# Side-chain swaps in a nanobody against a helix-turn-helix regulator

The target is a helix-turn-helix transcriptional regulator from Hyphomicrobiales, possibly a single domain of it.

Target sequence: MINGPQLRSARAWLNLSQDQVAEITGVAKRTIARIEAEATVPHERTLRDIQAALEALGVEFIVEGGVGTGIRIVKNPDR

Starting nanobody, numbered sequentially: QVQLVESGGGLVQAGGSLRLSCTASGYLLRGFTVAWYRQAPGKERELVAAIDTGGSTNYADSVKGRFTISRDNTKNTVSLQMDSLKPEDTAVYYCNAELKLNGTDDSINFWGQGTQVTVSS

Co-folded model of the target and the binder:
Amino acid sequence: MINGPQLRSARAWLNLSQDQVAEITGVAKRTIARIEAEATVPHERTLRDIQAALEALGVEFIVEGGVGTGIRIVKNPDR
Amino acid sequence: QVQLVESGGGLVQAGGSLRLSCTASGYLLRGFTVAWYRQAPGKERELVAAIDTGGSTNYADSVKGRFTISRDNTKNTVSLQMDSLKPEDTAVYYCNAELKLNGTDDSINFWGQGTQVTVSS
């Protein structure tokens, strides 16, 4: 599952605000902010919804040994 | 990958109506400006209608008063109601979802595969 640093990195790379991530995922902005700050342990479903939306935007989340270690941009949406 | 799916196209007689729908999988359209474009054979793709995240709409002059774009966030859909159709409305209609990048003029765009609308005389 993705972690706070991965979420923050993906959002920054895509140049999106926390509000925009909240809008496209249906997750409350406060929850996005707390996940990025590692101030909460979110439900698995919440992390899946965030991951799915960011993957649709062209992000790959890198997991090694069950730990999120990075991101990669694998699709460049039409810019 | 892009998960925009258009539906509702087809053949209709002049003066008739069609309703196009666009939906996404994996993300919510409410975060996007959604637009319908059309392209007739031998012509450039043109904007038909757009609806932004706040619900404000914009229409091409050629369709004002006949077409209505609307958003239903509970169904994750954007629709284009097309009334009083004319033969010149014949085209492939494309759904576009645009996510404007924060603090920039750049955006990320997703496109559907298109749906054919044919208006016969």

None of these binders has been made or assayed, and all structures and binding effects are computed predictions.

## CDR1 and the start of CDR3

The first trial, p.Arg30Ala/p.Gly31Asn, seems in the prediction to hurt binding severely. In the starting binder, Arg30 forms a salt bridge with target Glu23 and a hydrogen bond to its backbone, while Gly31 grazes target Glu23 and Ile24. Alanine can supply neither bond, and asparagine may crowd the surface, but the variant has no reliable pose to check.

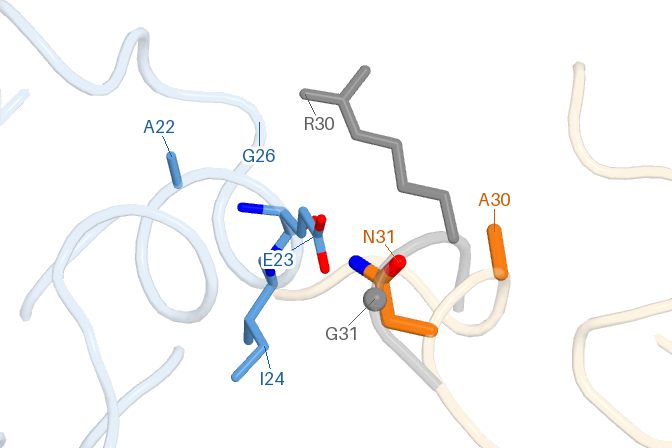
The p.Arg30Ala/p.Gly31Asn swaps near target Glu23 and Ile24, with old side chains gray, new ones orange and target residues blue. Only one of the repeated predictions is pictured each time, with dashes for its possible hydrogen bonds; only those that persist from model to model count as bonds in the text.

Once p.Gly26Leu/p.Leu99Ala is made, the predicted interaction is badly undermined. Binder Gly26 makes a backbone hydrogen bond with Ala53 in a target helix, and binder Leu99 rests on target Leu16 and Leu57. No dependable pose emerges, perhaps because bulk is added at a close approach and removed from a hydrophobic contact.

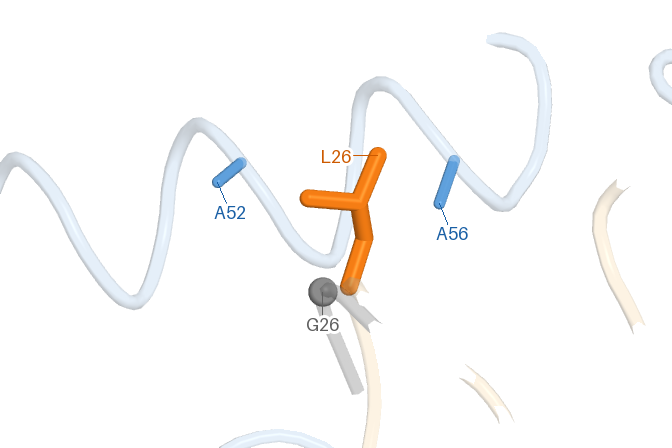
The p.Gly26Leu swap beside target Ala52 and Ala56.

The p.Leu28Lys/p.Thr104Asn form is predicted to grip the target about as tightly as the parent sequence, the best design so far. Lys28 keeps leucine's backbone bond to target Ile24 and its packing on Ile24 and Thr25, and also reaches the target's Gly26. Its long aliphatic stem plausibly stands in for leucine. Binder position 104 only brushes target Asn15 either way, and Arg30 loses its bond to the target backbone. The swaps are not retained.

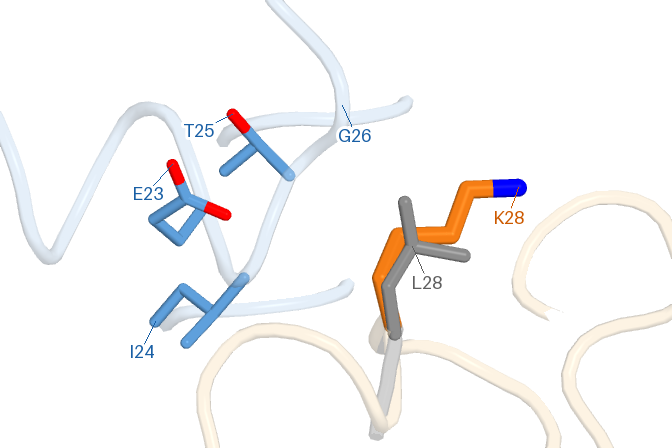
The p.Leu28Lys swap against target Ile24, Thr25 and Gly26.

For p.Leu99Tyr/p.Thr104Gln, the computed result is a loss of binding relative to the parent sequence. Tyrosine may be too large for Leu99's place against target Leu16 and Leu57, whereas binder Thr104 has little contact to lose. Without a trustworthy pose, this remains conjecture.

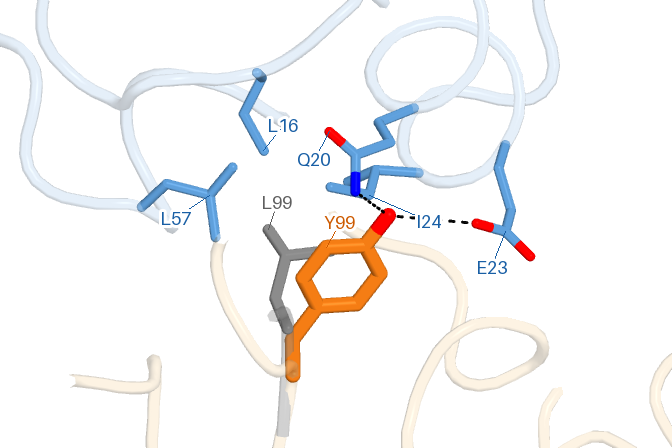
The p.Leu99Tyr swap among target Leu16, Gln20, Ile24 and Leu57.

## CDR3 and its neighbours in CDR1

Variant p.Leu101Arg/p.Asn102Ile is modelled as an improved binder. Leu101 hardly meets the target, but the longer Arg101 donates a hydrogen bond to the backbone of target Leu14 and lies against Asn15. Ile102 preserves asparagine's backbone bond to target Asn15 and extends its packing from Leu16 to Asn15 and Ser17. Together these gains appear to outweigh a lost backbone bond between binder Asn109 and target Asp78. Both swaps enter the parent sequence.

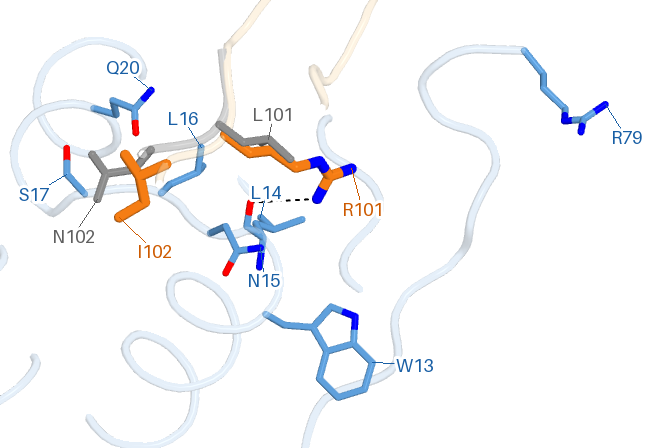
The p.Leu101Arg/p.Asn102Ile swaps along target Leu14, Asn15, Leu16 and Ser17.

Carrying p.Leu28Gly/p.Ile102Phe, the modelled complex appears less stable than that of the parent sequence. Gly28 gives up all steady contact with target Ile24 and Thr25, and Phe102 keeps the backbone bond to target Asn15 but stops packing on it. Although binder Tyr27 and Arg30 gain some packing, CDR1 loses the Gly26 bond, the Arg30 salt bridge and the Phe32 contact. Leu28 may therefore help to seat the whole loop.

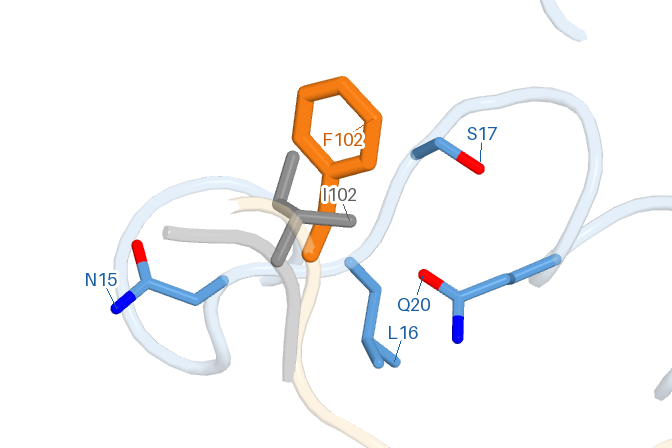
The p.Ile102Phe swap near target Asn15, Leu16 and Ser17.

The p.Asp106Ser/p.Phe110Leu pair seems to help predicted binding. Binder position 106 has no lasting target contact before or after, and Leu110 sits on target Leu57 as phenylalanine does. The differences lie elsewhere: binder Val2, Phe32 and Ile108 gain contact with target Ala56, Leu57 and Leu14, respectively, while Leu99 leaves Leu57. A smaller residue at 110 may let its neighbours settle, though the removed charge could also matter. Both swaps are carried forward.

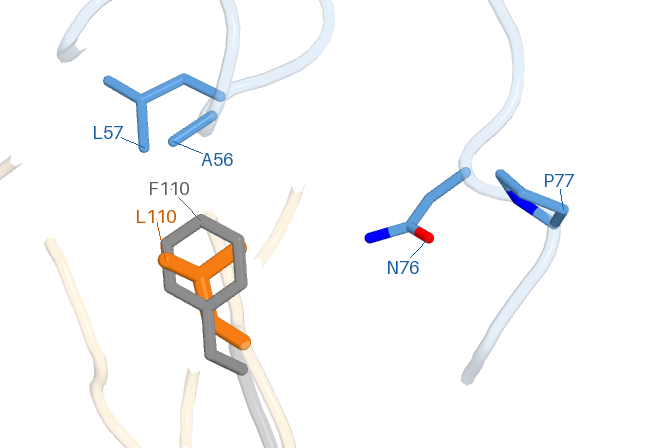
The p.Phe110Leu swap beside target Ala56 and Leu57.

With p.Phe32His/p.Ile102Asn in place, the computed interaction is weakened. Binder Phe32 covers target Ile24 and Leu57, whereas the more polar histidine merely skims Ile24. Asn102 holds the backbone bond but packs only on target Leu16. Binder Tyr27 picks up Ile24 and Leu57, which apparently does not compensate, and the Gly26 bond and Arg30 salt bridge disappear.

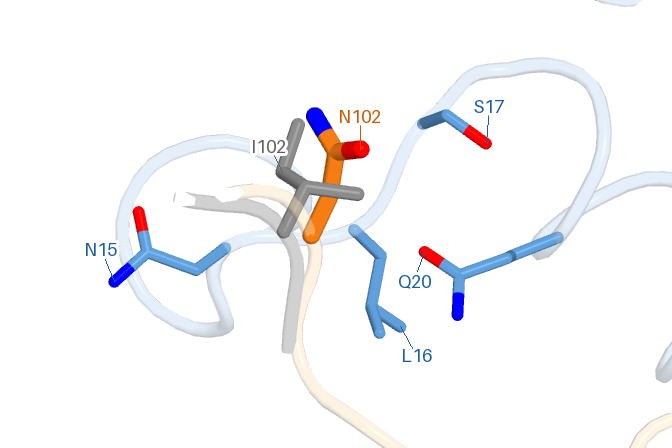
The p.Ile102Asn swap near target Asn15, Leu16 and Ser17.

The p.Leu28Ala/p.Arg101Lys form is expected to grip far less tightly. Ala28 stays bonded to and packed on target Ile24 but falls short of Thr25. Lys101 remains against target Asn15 without arginine's bond to the Leu14 backbone, so the positive charge alone may not suffice. These modest changes do not fully explain so large a loss.

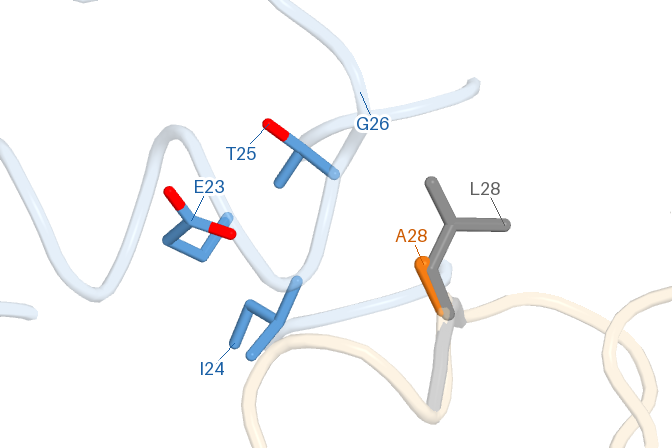
The p.Leu28Ala swap against target Ile24 and Thr25.

For p.Gly31Leu/p.Ile102Tyr, predicted binding falls far below that of the parent sequence, and no credible pose is found. Leucine may not fit where binder Gly31 passes target Glu23 and Ile24. Tyrosine also puts a large ring where Ile102 lies along target residues 15 to 17.

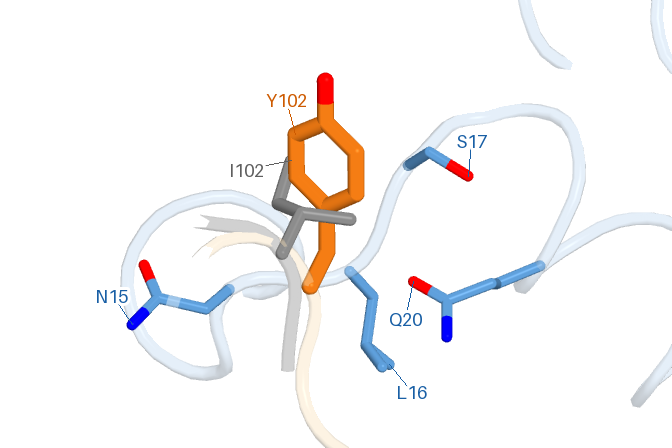
The p.Ile102Tyr swap near target Asn15, Ser17 and Gln20.

Variant p.Phe32Tyr/p.Ile102Asn behaves in the model as a compromised binder. Tyr32 preserves the packing on target Ile24 and Leu57, while Asn102 again gives up packing on Asn15 and Ser17. Binder Leu99 trades target Gln20 for Leu57, and Val2 leaves Ala56. The recurrence casts suspicion on Asn102, although the tyrosine hydroxyl may carry its own cost.

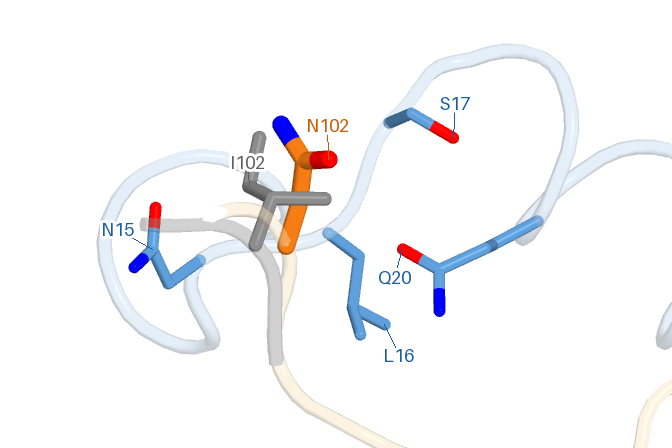
The p.Ile102Asn swap, with target Leu16, Ser17 and Gln20 drawn.

## The surface around target Gln20 and Ile24

Carrying p.Leu28Arg/p.Leu99Lys, the predicted complex appears much less stable and has no well-defined pose. Binder Leu28 packs on target Ile24 and Thr25, and Leu99 on Leu16, Gln20 and Ile24. Since a positive charge was tolerated at 28 earlier, lysine in the largely hydrophobic surroundings of 99 is the likelier cause.

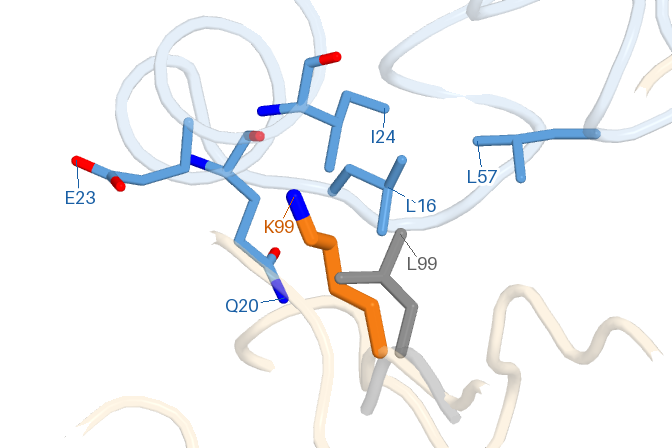
The p.Leu99Lys swap, laid onto the earlier design's pose, among target Leu16, Gln20 and Ile24.

The p.Arg30Ser/p.Lys100Asn pair seems to damage predicted binding heavily, leaving the pose unresolved. Serine cannot reproduce Arg30's salt bridge to target Glu23. Binder Lys100 bonds to target Gln20 through its backbone, which asparagine could in principle do too, so the missing arginine is the simpler explanation.

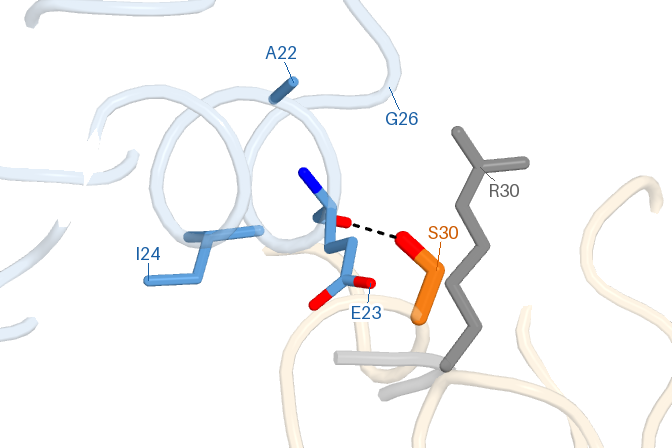
The p.Arg30Ser swap opposite target Glu23.

Once p.Leu99Ile/p.Ile102Gln is made, the modelled interaction is strengthened. Ile99 stays on target Leu16 and Gln20 but releases Ile24. Gln102 keeps the backbone bond to target Asn15 and shifts its packing from residues 15 to 17 onto Gln20. Binder Arg101 adds hydrogen bonds to target Asn15 and the Trp13 backbone, and Thr104 settles on Asn15, while Val2 leaves Ala56. The benefit may thus come from a better-seated CDR3. Both swaps join the parent sequence.

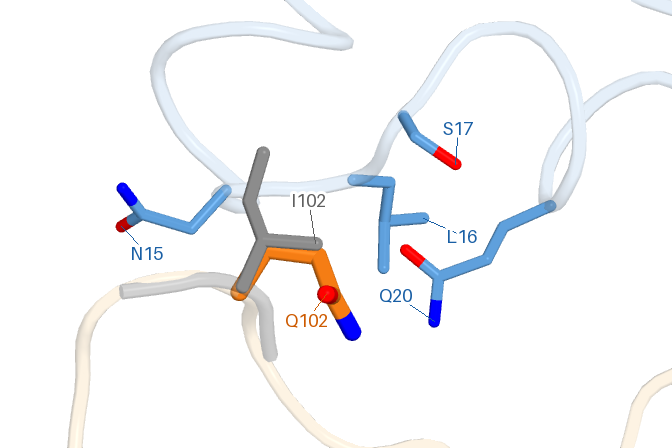
The p.Ile102Gln swap near target Asn15 and Gln20.

## Peripheral contacts of both loops

The p.Gly31Lys/p.Thr104Pro form is predicted to hold the target much less tightly. Lysine might seem suited to nearby target Glu23, yet binder position 31 may have no room for it. Proline could also distort CDR3 where Thr104 now touches target Asn15. The pose is too uncertain to separate these effects.

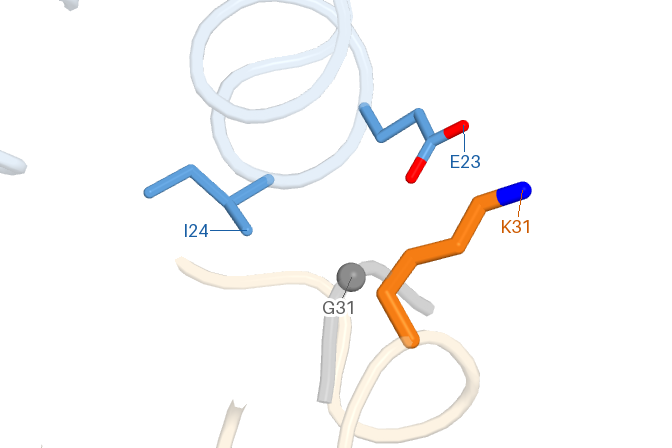
The p.Gly31Lys swap beside target Glu23 and Ile24.

For p.Gly31Asp/p.Ile99Pro, the computed result is a large loss of binding, with no settled pose. Aspartate brings bulk and a like charge toward target Glu23. Proline replaces the binder side chain resting on target Leu16 and Gln20 and constrains the backbone at the start of CDR3.

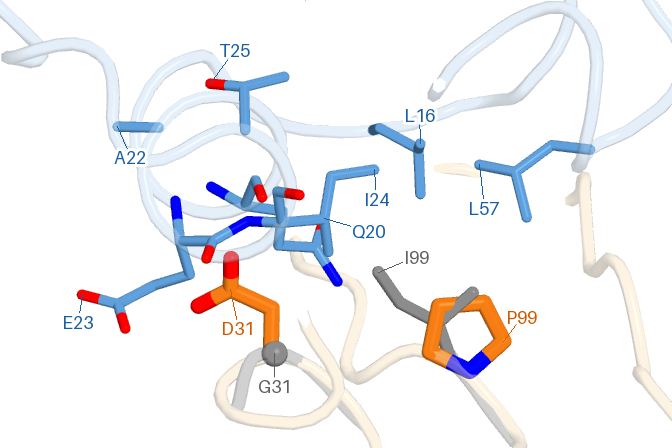
The p.Gly31Asp/p.Ile99Pro swaps, laid onto the earlier design's pose, near target Leu16, Gln20, Glu23 and Ile24.

Variant p.Tyr27Asp/p.Ile108Glu is modelled as a severely compromised binder, again without a convincing pose. Binder Tyr27 covers target Ala53 and Ala56, and Ile108 lies on target Leu14. These nonpolar surfaces probably cannot repay the cost of stripping water from a carboxylate.

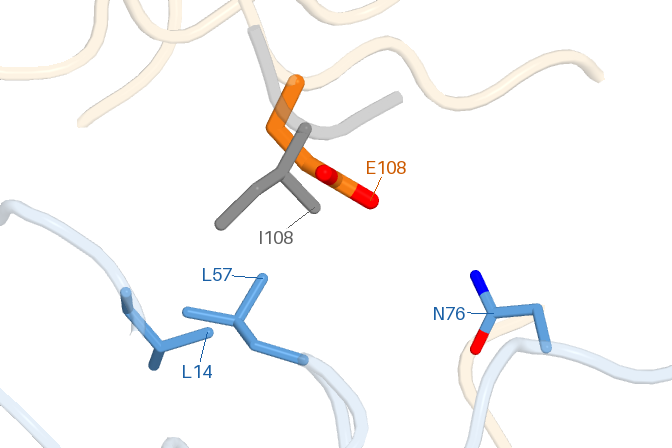
The p.Ile108Glu swap near target Leu14 and Leu57.

Carrying p.Gly26Asn/p.Gly31Ser, the computed complex appears far less stable, and its pose is indeterminate. Binder Gly26 bonds to the backbone of target Ala53, and Gly31 just reaches target Glu23 and Ile24. Even small side chains may obstruct these approaches or disfavor a loop shape that glycine permits.

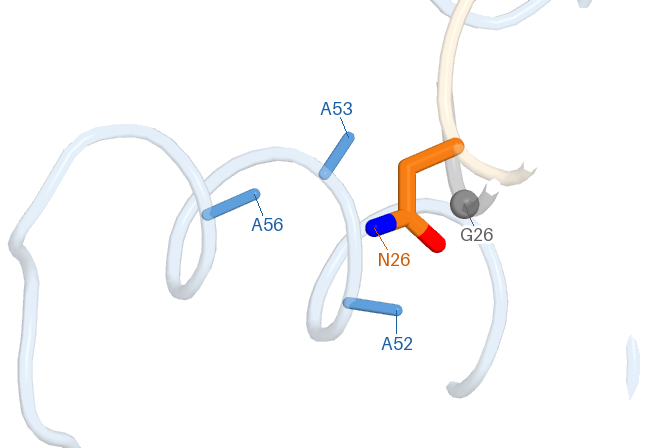
The p.Gly26Asn swap beside target Ala52, Ala53 and Ala56.

## What the target wants from a binder

The best design carries p.Leu99Ile/p.Leu101Arg/p.Asn102Gln/p.Asp106Ser/p.Phe110Leu. Its interface is confidently modelled, and it is predicted to bind far better than the start.

Final sequence: QVQLVESGGGLVQAGGSLRLSCTASGYLLRGFTVAWYRQAPGKERELVAAIDTGGSTNYADSVKGRFTISRDNTKNTVSLQMDSLKPEDTAVYYCNAEIKRQGTDSSINLWGQGTQVTVSS

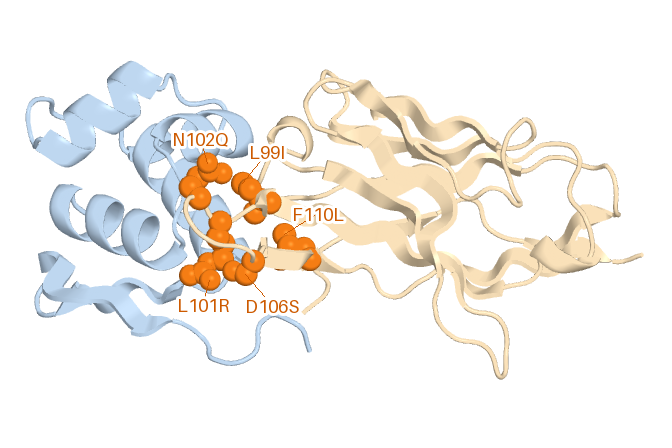
The final complex, with the target pale blue, the binder pale orange and side chains that differ from the start as orange spheres.

Because every trial pairs two swaps, preferences at single positions are inferences. In CDR1, the predictions favor glycine at 26 and 31, Tyr27 over target Ala53 and Ala56, and Arg30 paired with target Glu23. Position 28 suits a side chain long enough to reach target Thr25, such as leucine or lysine, and Phe32 suits target Ile24 and Leu57.

In CDR3, they favor isoleucine or leucine at 99 against target Leu16, and arginine at 101 to bond with target residues 13 to 15. The backbones of binder residues 100 and 102 hold target Gln20 and Asn15, with glutamine or isoleucine preferred at 102. Ile108 and Leu110 supply hydrophobic cover for target Leu14 and Leu57.

The predictions argue against adding side chains at the two glycines, shortening 28 or 30, placing acids at 27 or 108, and putting aromatic rings at 102 or alanine, tyrosine, lysine or proline at 99.